# Mutations in a minibinder against a formylmethanofuran dehydrogenase subunit E family protein

The target was a formylmethanofuran dehydrogenase subunit E family protein from an Omnitrophica bacterium.

Target sequence: MGYNSSSSLNEAVRFHGHLGPYLILGILAGNTAVRKLKSGKYFNLNVKVWGAYKKPKSCLIDGLQLSTGATYGKGNIEKLKGRSIWIEVTNLSNSGRIRLSLKESLVAELKAANTHRAAEVLAKKLYKIKNCAKIFKLSPVTKINNHNP

Starting minibinder: GYSEATIRQIDPKENIYEISFEPDDDEVDYSPEVIAETIASLAKDVGLNVSVEDAKQLLKAKGFEKLIKSGKKFRVRIKKIGDDRHEIELLPN

Computed backbone of the complex, before any changes:
């Protein structure tokens, strides 16, 4: 339904204050991580983000907060310095972890979108993507096995 | 690719661990970089700060590619051999 996409996007823009591609990437990354981890949201996960320390890249964090419910207020999302963007999400109920980074073609698109209008157009394009494996490099979910098979 | 990867401590005194990668039918890309990064991440879970570069040692082990594609569990020895340096050895089963 358009409500599923449009109202969710409108609420994200209302929270964030503008429509940009890093906001949308944060939303997509968090949704992907929650799905792959089969985790709860809010207090049930922990999020670490490298390489998104300054704007515009730091807008990724608002998107992650919106999609995962991990927030600075809850103390379960943290930004860290790094040369490139990568995200680590941990399911706190089972310690499963997943890592996400951006495919190089997307990094090139982000760099080329160097005006506010181009960035907004890219954000709208990204929001319509159904197969997030085309924009993220994903690790397997990693776990410690503490039980005999 | 892989949906899940796990590590289990077999003998921390002998530095022996058991690892598995669960194959995923969604993506067939068995990227060496992703595998090495995952091994380093699993090592971190058991308190070993293994670099991705050192984790690549396992990719060069004879039979590793077939073993990891099979989804069978395998054992490794991970030894610290210097400052921020580790040796990873694929063990016979």
């Amino acid at each position: 339904m358009g409500y599923n996409s449009s109202s969710s996007l409108n609420e994200a823009v209302r929270f964030h204050g503008h429509l940009g591609p890093y906001l949308i990437l944060g939303i997509l990354a968090g949704n992907t991580a929650v799905r792959k981890l089969k985790s709860g949201k809010y207090f049930n996960l922990n999020v670490k983000v490298w390489g998104a320390y300054k704007k515009p890249k730091s807008c990724l964090i608002d998107g992650l907060q919106l999609s995962t419910g991990a927030t600075y207020g809850k103390g379960n999302i943290e930004k860290l310095k790094g040369r490139s963007i990568w995200i680590e999400v941990t399911n706190l109920s089972n310690s499963g972890r997943i890592r996400l980074s951006l495919k190089e073609s997307l990094v090139a698109e982000l760099k080329a979108a160097n005006t506010h209008r181009a960035a907004e157009v890219l954000a709208k394009k990204l929001y319509k993507i159904k197969n997030c494996a085309k924009i993220f490099k994903l690790s397997p979910v990693t776990k410690i096995n503490n039980h005999n098979p | 690719g892989y949906s899940e990867a796990t590590i289990r401590q077999i003998d921390p005194k002998e530095n022996i661990y058991e690892i598995s990668f669960e194959p995923d039918d969604d993506e067939v890309d068995y990227s060496p970089e992703v595998i090495a990064e995952t091994i380093a991440s699993l090592a971190k879970d058991v308190g070993l700060n293994v670099s991705v570069e050192d984790a690549k040692q396992l990719l060069k082990a004879k039979g590793f590619e077939k073993l990891i594609k099979s989804g069978k569990k395998f054992r490794v020895r991970i030894k610290k051999i210097g400052d921020d340096r580790h040796e990873i050895e694929l063990l016979p089963n």

All structures and effects on binding described here were predicted by computation, and none was measured.

## The first strand and first helix

I7T, in the binder's first strand, gave a far poorer predicted binder than the starting design, which served as the initial baseline. I7 had formed backbone hydrogen bonds with target K143 and N145, pairing the two strands, and had packed against target I144. The mutant could not be placed reliably on the target. Threonine keeps the β-branch but is smaller and polar, so the site may need a more hydrophobic side chain.

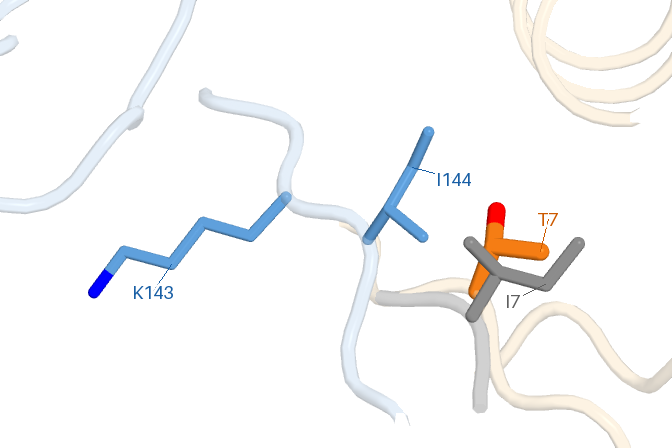
I7T near target K143 and I144, with the old side chain in gray, the new one in orange and target residues in blue. These views use one predicted model apiece and draw its polar contacts as dashes; the discussion ignores those that don't recur across predictions.

With V34N/S41F, both in the first helix, the modelled interface deteriorated. V34 had only grazed target residues L138 to P140, whereas asparagine hydrogen-bonded to target R99 and the L138 backbone. F41 lay against target E88, R97 and T142 but gave up the serine's hydrogen bonding to R97. This mutant alone could not show which mutation was responsible.

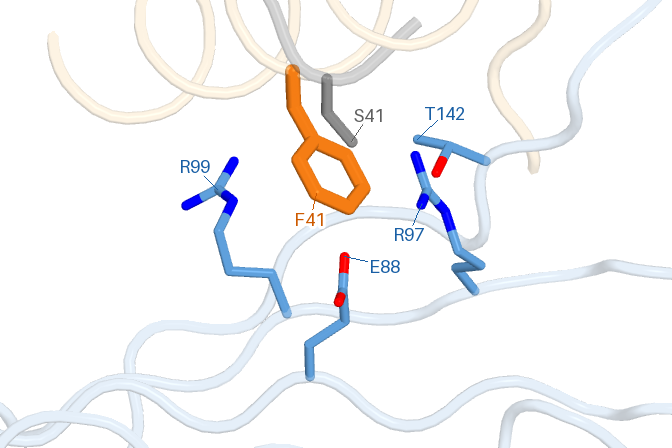
S41F with target E88, R97, R99 and T142.

E37K, in the same helix, also made a poorer predicted binder. The glutamate had been just within reach of target R99, and the lysine instead brushed target W86. Reversing the charge beside an arginine probably replaced a weak attraction with repulsion.

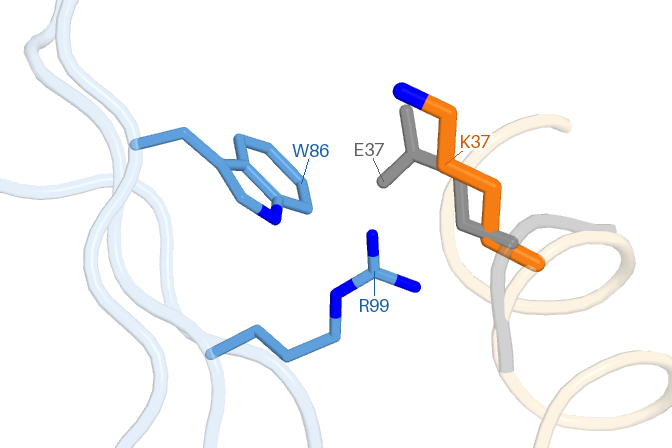
E37K with target W86 and R99.

R8V left the modelled interface about as good as before, and the baseline was retained. Valine preserved this strand position's packing against target N145 but lost the arginine's hydrogen bond to target N148. That bond appeared dispensable, although new contacts elsewhere, including a salt bridge from binder D26 to target K36, may have compensated.

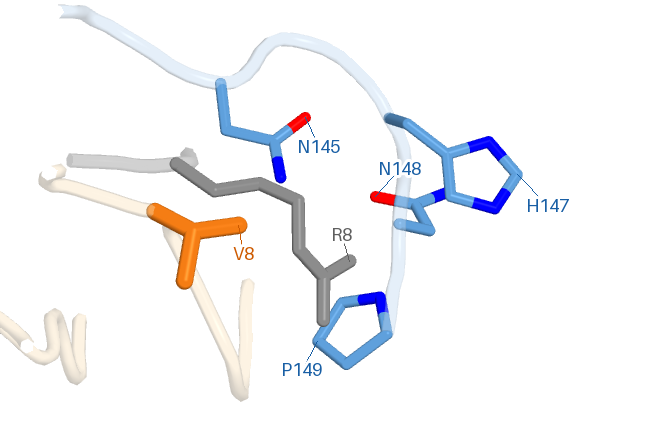
R8V with target N145, H147, N148 and P149.

The double mutant I7W/L42S was a far poorer predicted binder. In the baseline, strand residue I7 and helix residue L42 rested on target I144 and T142, neighbours on one face of the target strand. The mutant had no dependable binding pose. Tryptophan may have crowded this patch, or serine may have left it uncovered, but the effects could not be separated.

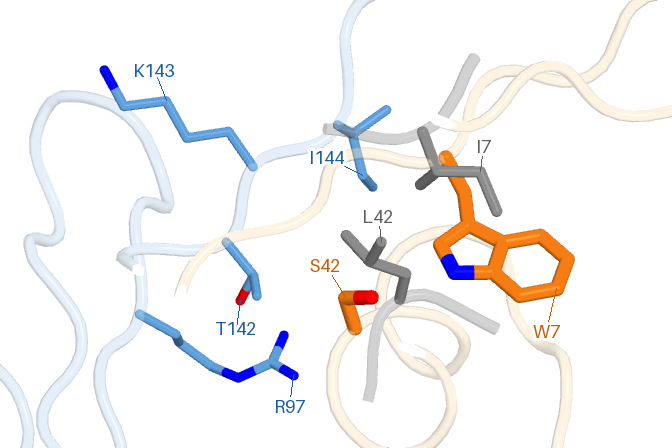
I7W/L42S laid onto the earlier design's pose, with target R97, T142, K143 and I144.

E4Y, near the beginning of the first strand, improved the modelled interface and became the baseline. The glutamate had packed against target K143 and formed a salt bridge with it, while tyrosine lay against both K143 and target V141. An aromatic ring covering the valine and the lysine's aliphatic stem plausibly offered more than an exposed ion pair. Binder V28 and D29 also gained contacts with target P140 and K137, although I7 lost its packing on I144 and its backbone bond to K143.

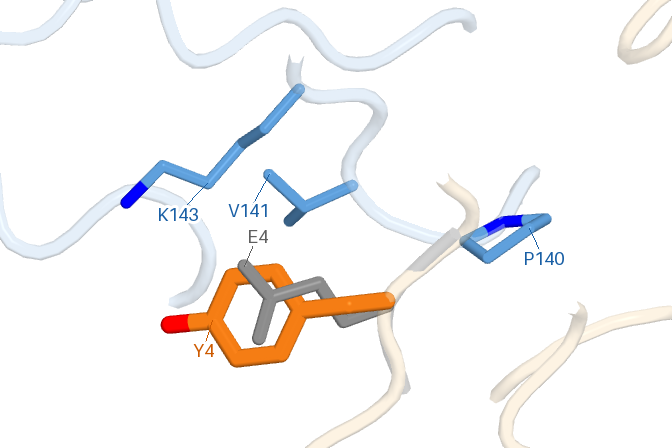
E4Y with target P140, V141 and K143.

## Charged positions around the paired strands

The modelled interface deteriorated when E33Q was introduced into the first helix. E33 had formed a salt bridge with target K137 while lying close to the like-charged target E104. Glutamine kept no persistent contact with the target, suggesting that the attraction had outweighed the repulsion.

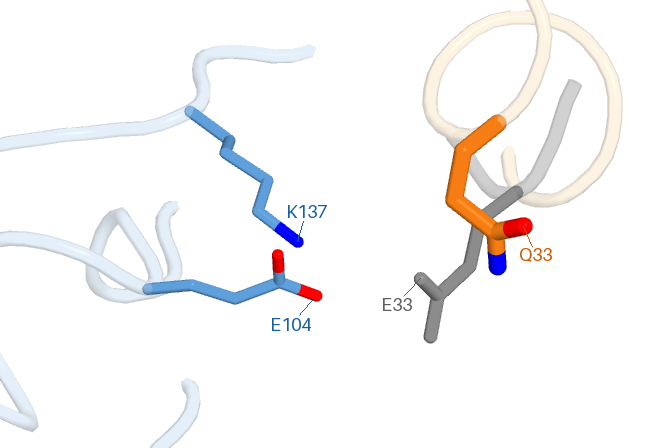
E33Q with target E104 and K137.

R8E yielded a poorer predicted binder, even though glutamate packed against target N145 as arginine had. Elsewhere, binder Y4 lost contact with target K143, and the salt bridge to target K36 shifted from binder D25 to D26. Since valine had been tolerated in the earlier baseline, an unfavourable negative charge seemed likelier than a need for arginine, but the local contacts did not establish a cause.

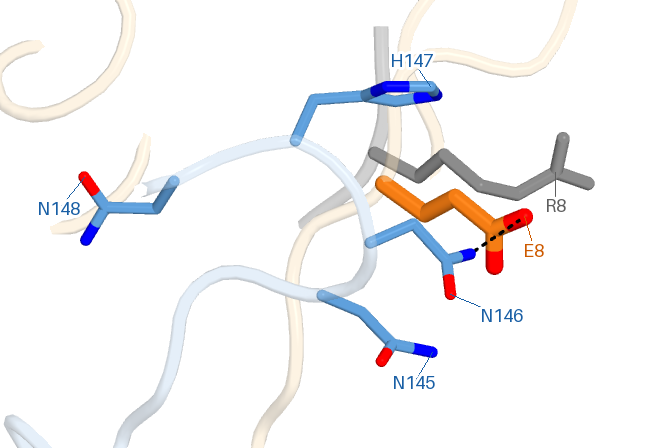
R8E with target N145, N146, H147 and N148.

## Loops and the second helix

S3G/L48I, a pair of loop mutations, was a better predicted binder and was carried forward with E4Y. Glycine retained the serine's backbone hydrogen bond to target V141, and neither leucine nor isoleucine at binder position 48 made lasting contact with the target. Glycine might have eased entry into the paired strand, but the contacts did not explain the gain, and neither mutation was tested alone.

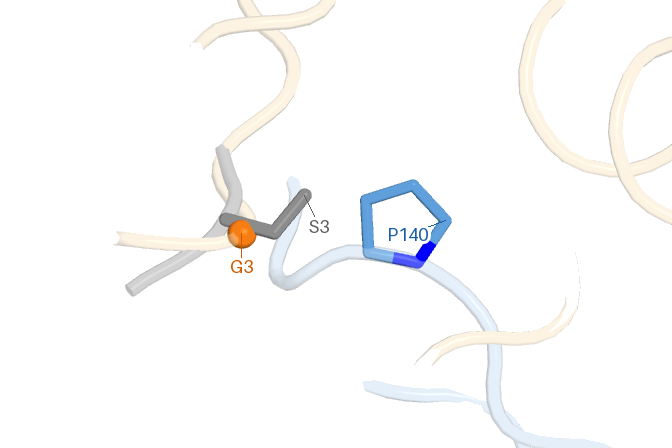
S3G with target P140.

E27D/V28A shortened adjacent side chains in the loop preceding the first helix, and the modelled interface deteriorated. E27 had formed salt bridges with target R35 and K36 and packed against C132, whereas aspartate only skimmed target N131 and A133. V28 had rested on target S139 and P140, which alanine no longer reached. Binder D29 also lost its backbone bond to target L138. The loop seemed to need side-chain reach at one or both positions.

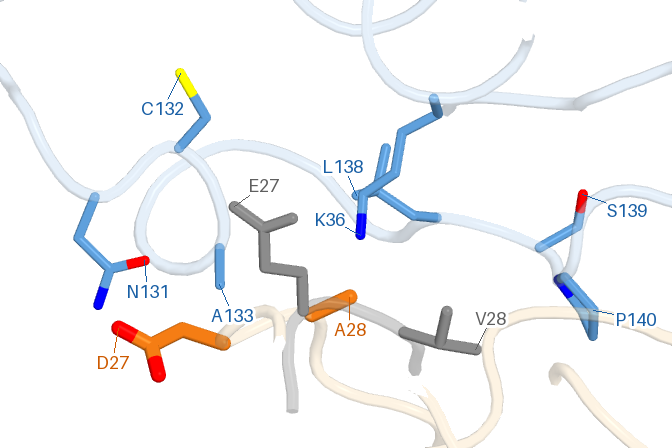
E27D/V28A with target K36, N131, C132, A133, L138, S139 and P140.

K60I, in the second helix, produced a better predicted binder and joined the baseline. Neither side chain had sustained contact with the target, so the contacts offered no explanation. An indirect effect on the binder's own fold was possible.

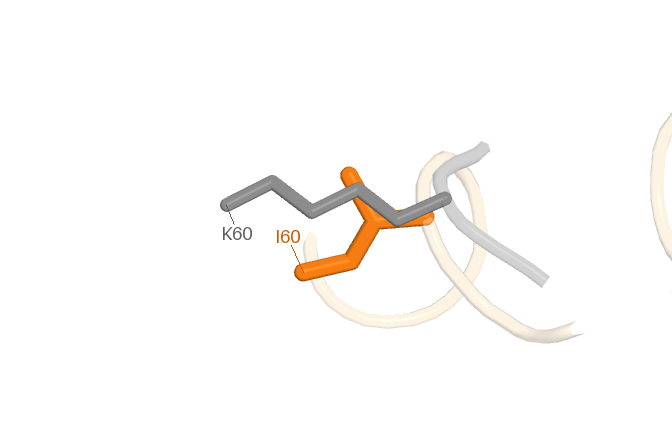
K60I, with no target residue close enough to be drawn.

## Positions around the target's L138–K143 segment

The reversion Y4E made the modelled interface deteriorate. Glutamate restored the salt bridge to target K143 and still touched V141, but lost the ring's packing against K143. Binder I7 also lost its backbone bond to K143 and its contact with target I144. The preference for tyrosine thus held in both directions of the exchange.

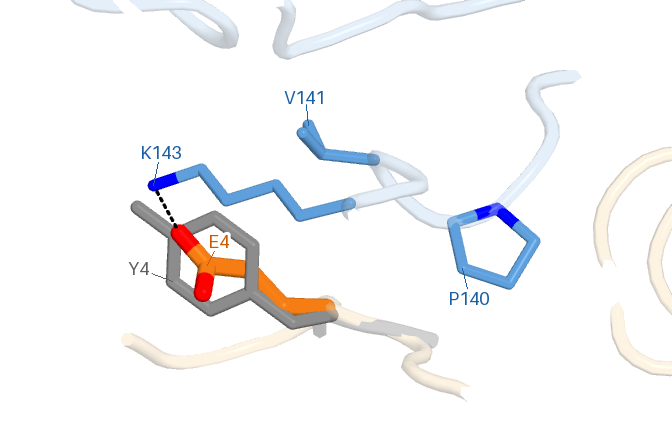
Y4E with target P140, V141 and K143.

V34N, now on its own, was a poorer predicted binder. In this baseline the valine packed against target S139, and asparagine replaced that contact with hydrogen bonds to target R99 and the L138 backbone. Meanwhile, binder I7 lost the same contacts as in the reversion, and binder S41 lost its backbone bond to target R97. The new polar bonds may have been made at the expense of fit elsewhere, or failed to repay the cost of desolvating the amide.

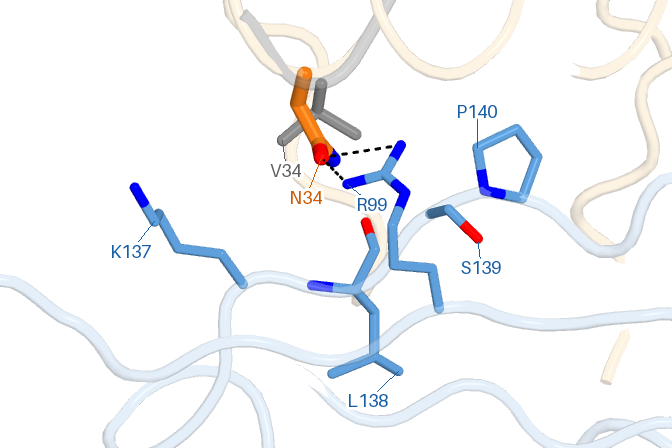
V34N with target R99, K137, L138, S139 and P140.

The loop mutant P23V was neither a better nor a poorer predicted binder and was not kept. Neither residue engaged the target steadily. Binder E37 lost its salt bridge and packing with target R99, and S41 its backbone bond to target R97, without evident cost.

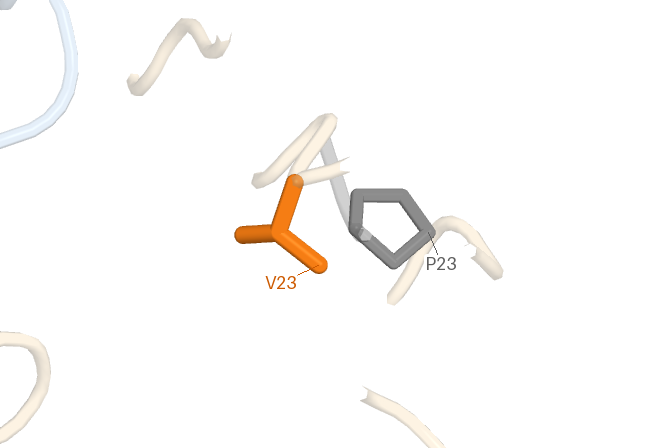
P23V, with no target residue close enough to be drawn.

Combining Y4E/V34N gave a far poorer predicted binder. E4 packed against target V141 and K143 and formed the salt bridge, while N34 again bonded to target R99 and L138. Binder T38 gained a hydrogen bond to R99, but I7 and S41 lost the same contacts as with V34N alone. The drop exceeded that from either single mutation, consistent with their penalties accumulating despite the added polar contacts.

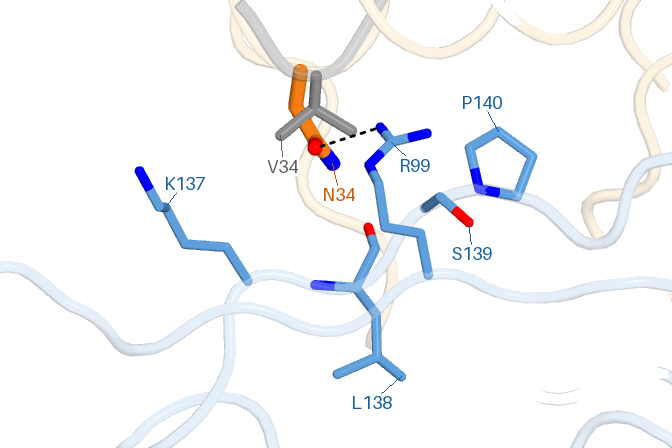
V34N in the Y4E/V34N mutant, with target R99, K137, L138, S139 and P140.

## The overall interface

The best design carried S3G/E4Y/L48I/K60I. It was a far better predicted binder than the starting design, and its interface was modelled with confidence.

Final minibinder: GYGYATIRQIDPKENIYEISFEPDDDEVDYSPEVIAETIASLAKDVGINVSVEDAKQLLIAKGFEKLIKSGKKFRVRIKKIGDDRHEIELLPN

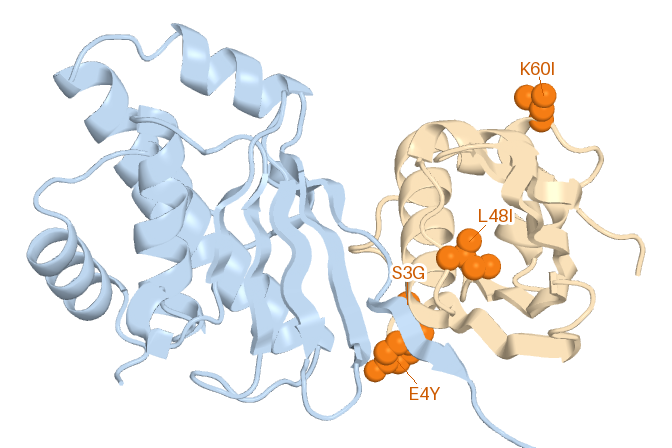
The whole final complex, with the target in pale blue, the binder in pale orange and side chains that differ from the start as orange spheres.

The predictions favored a binder that paired its backbone with target V141, K143 and N145 through positions 3, 5 and 7. Along this strand, they preferred tyrosine at position 4, over target V141 and K143, and isoleucine at position 7, beside target I144. Nonpolar side chains at binder positions 28, 34 and 42 covered target S139, P140 and T142. Around these, acidic residues met the target's basic ones: binder D25 and E27 at K36, E27 also at R35, E33 at K137, E37 at R99 and D45 at R97. G3, I48 and I60 accompanied predicted gains that remained unexplained.

The predictions disfavored threonine at binder position 7, glutamate at 4 or 8, asparagine at 34, glutamine at 33 and lysine at 37, as well as the paired changes I7W/L42S and E27D/V28A. At positions 4 and 34, they favored nonpolar packing over an added salt bridge or hydrogen bond.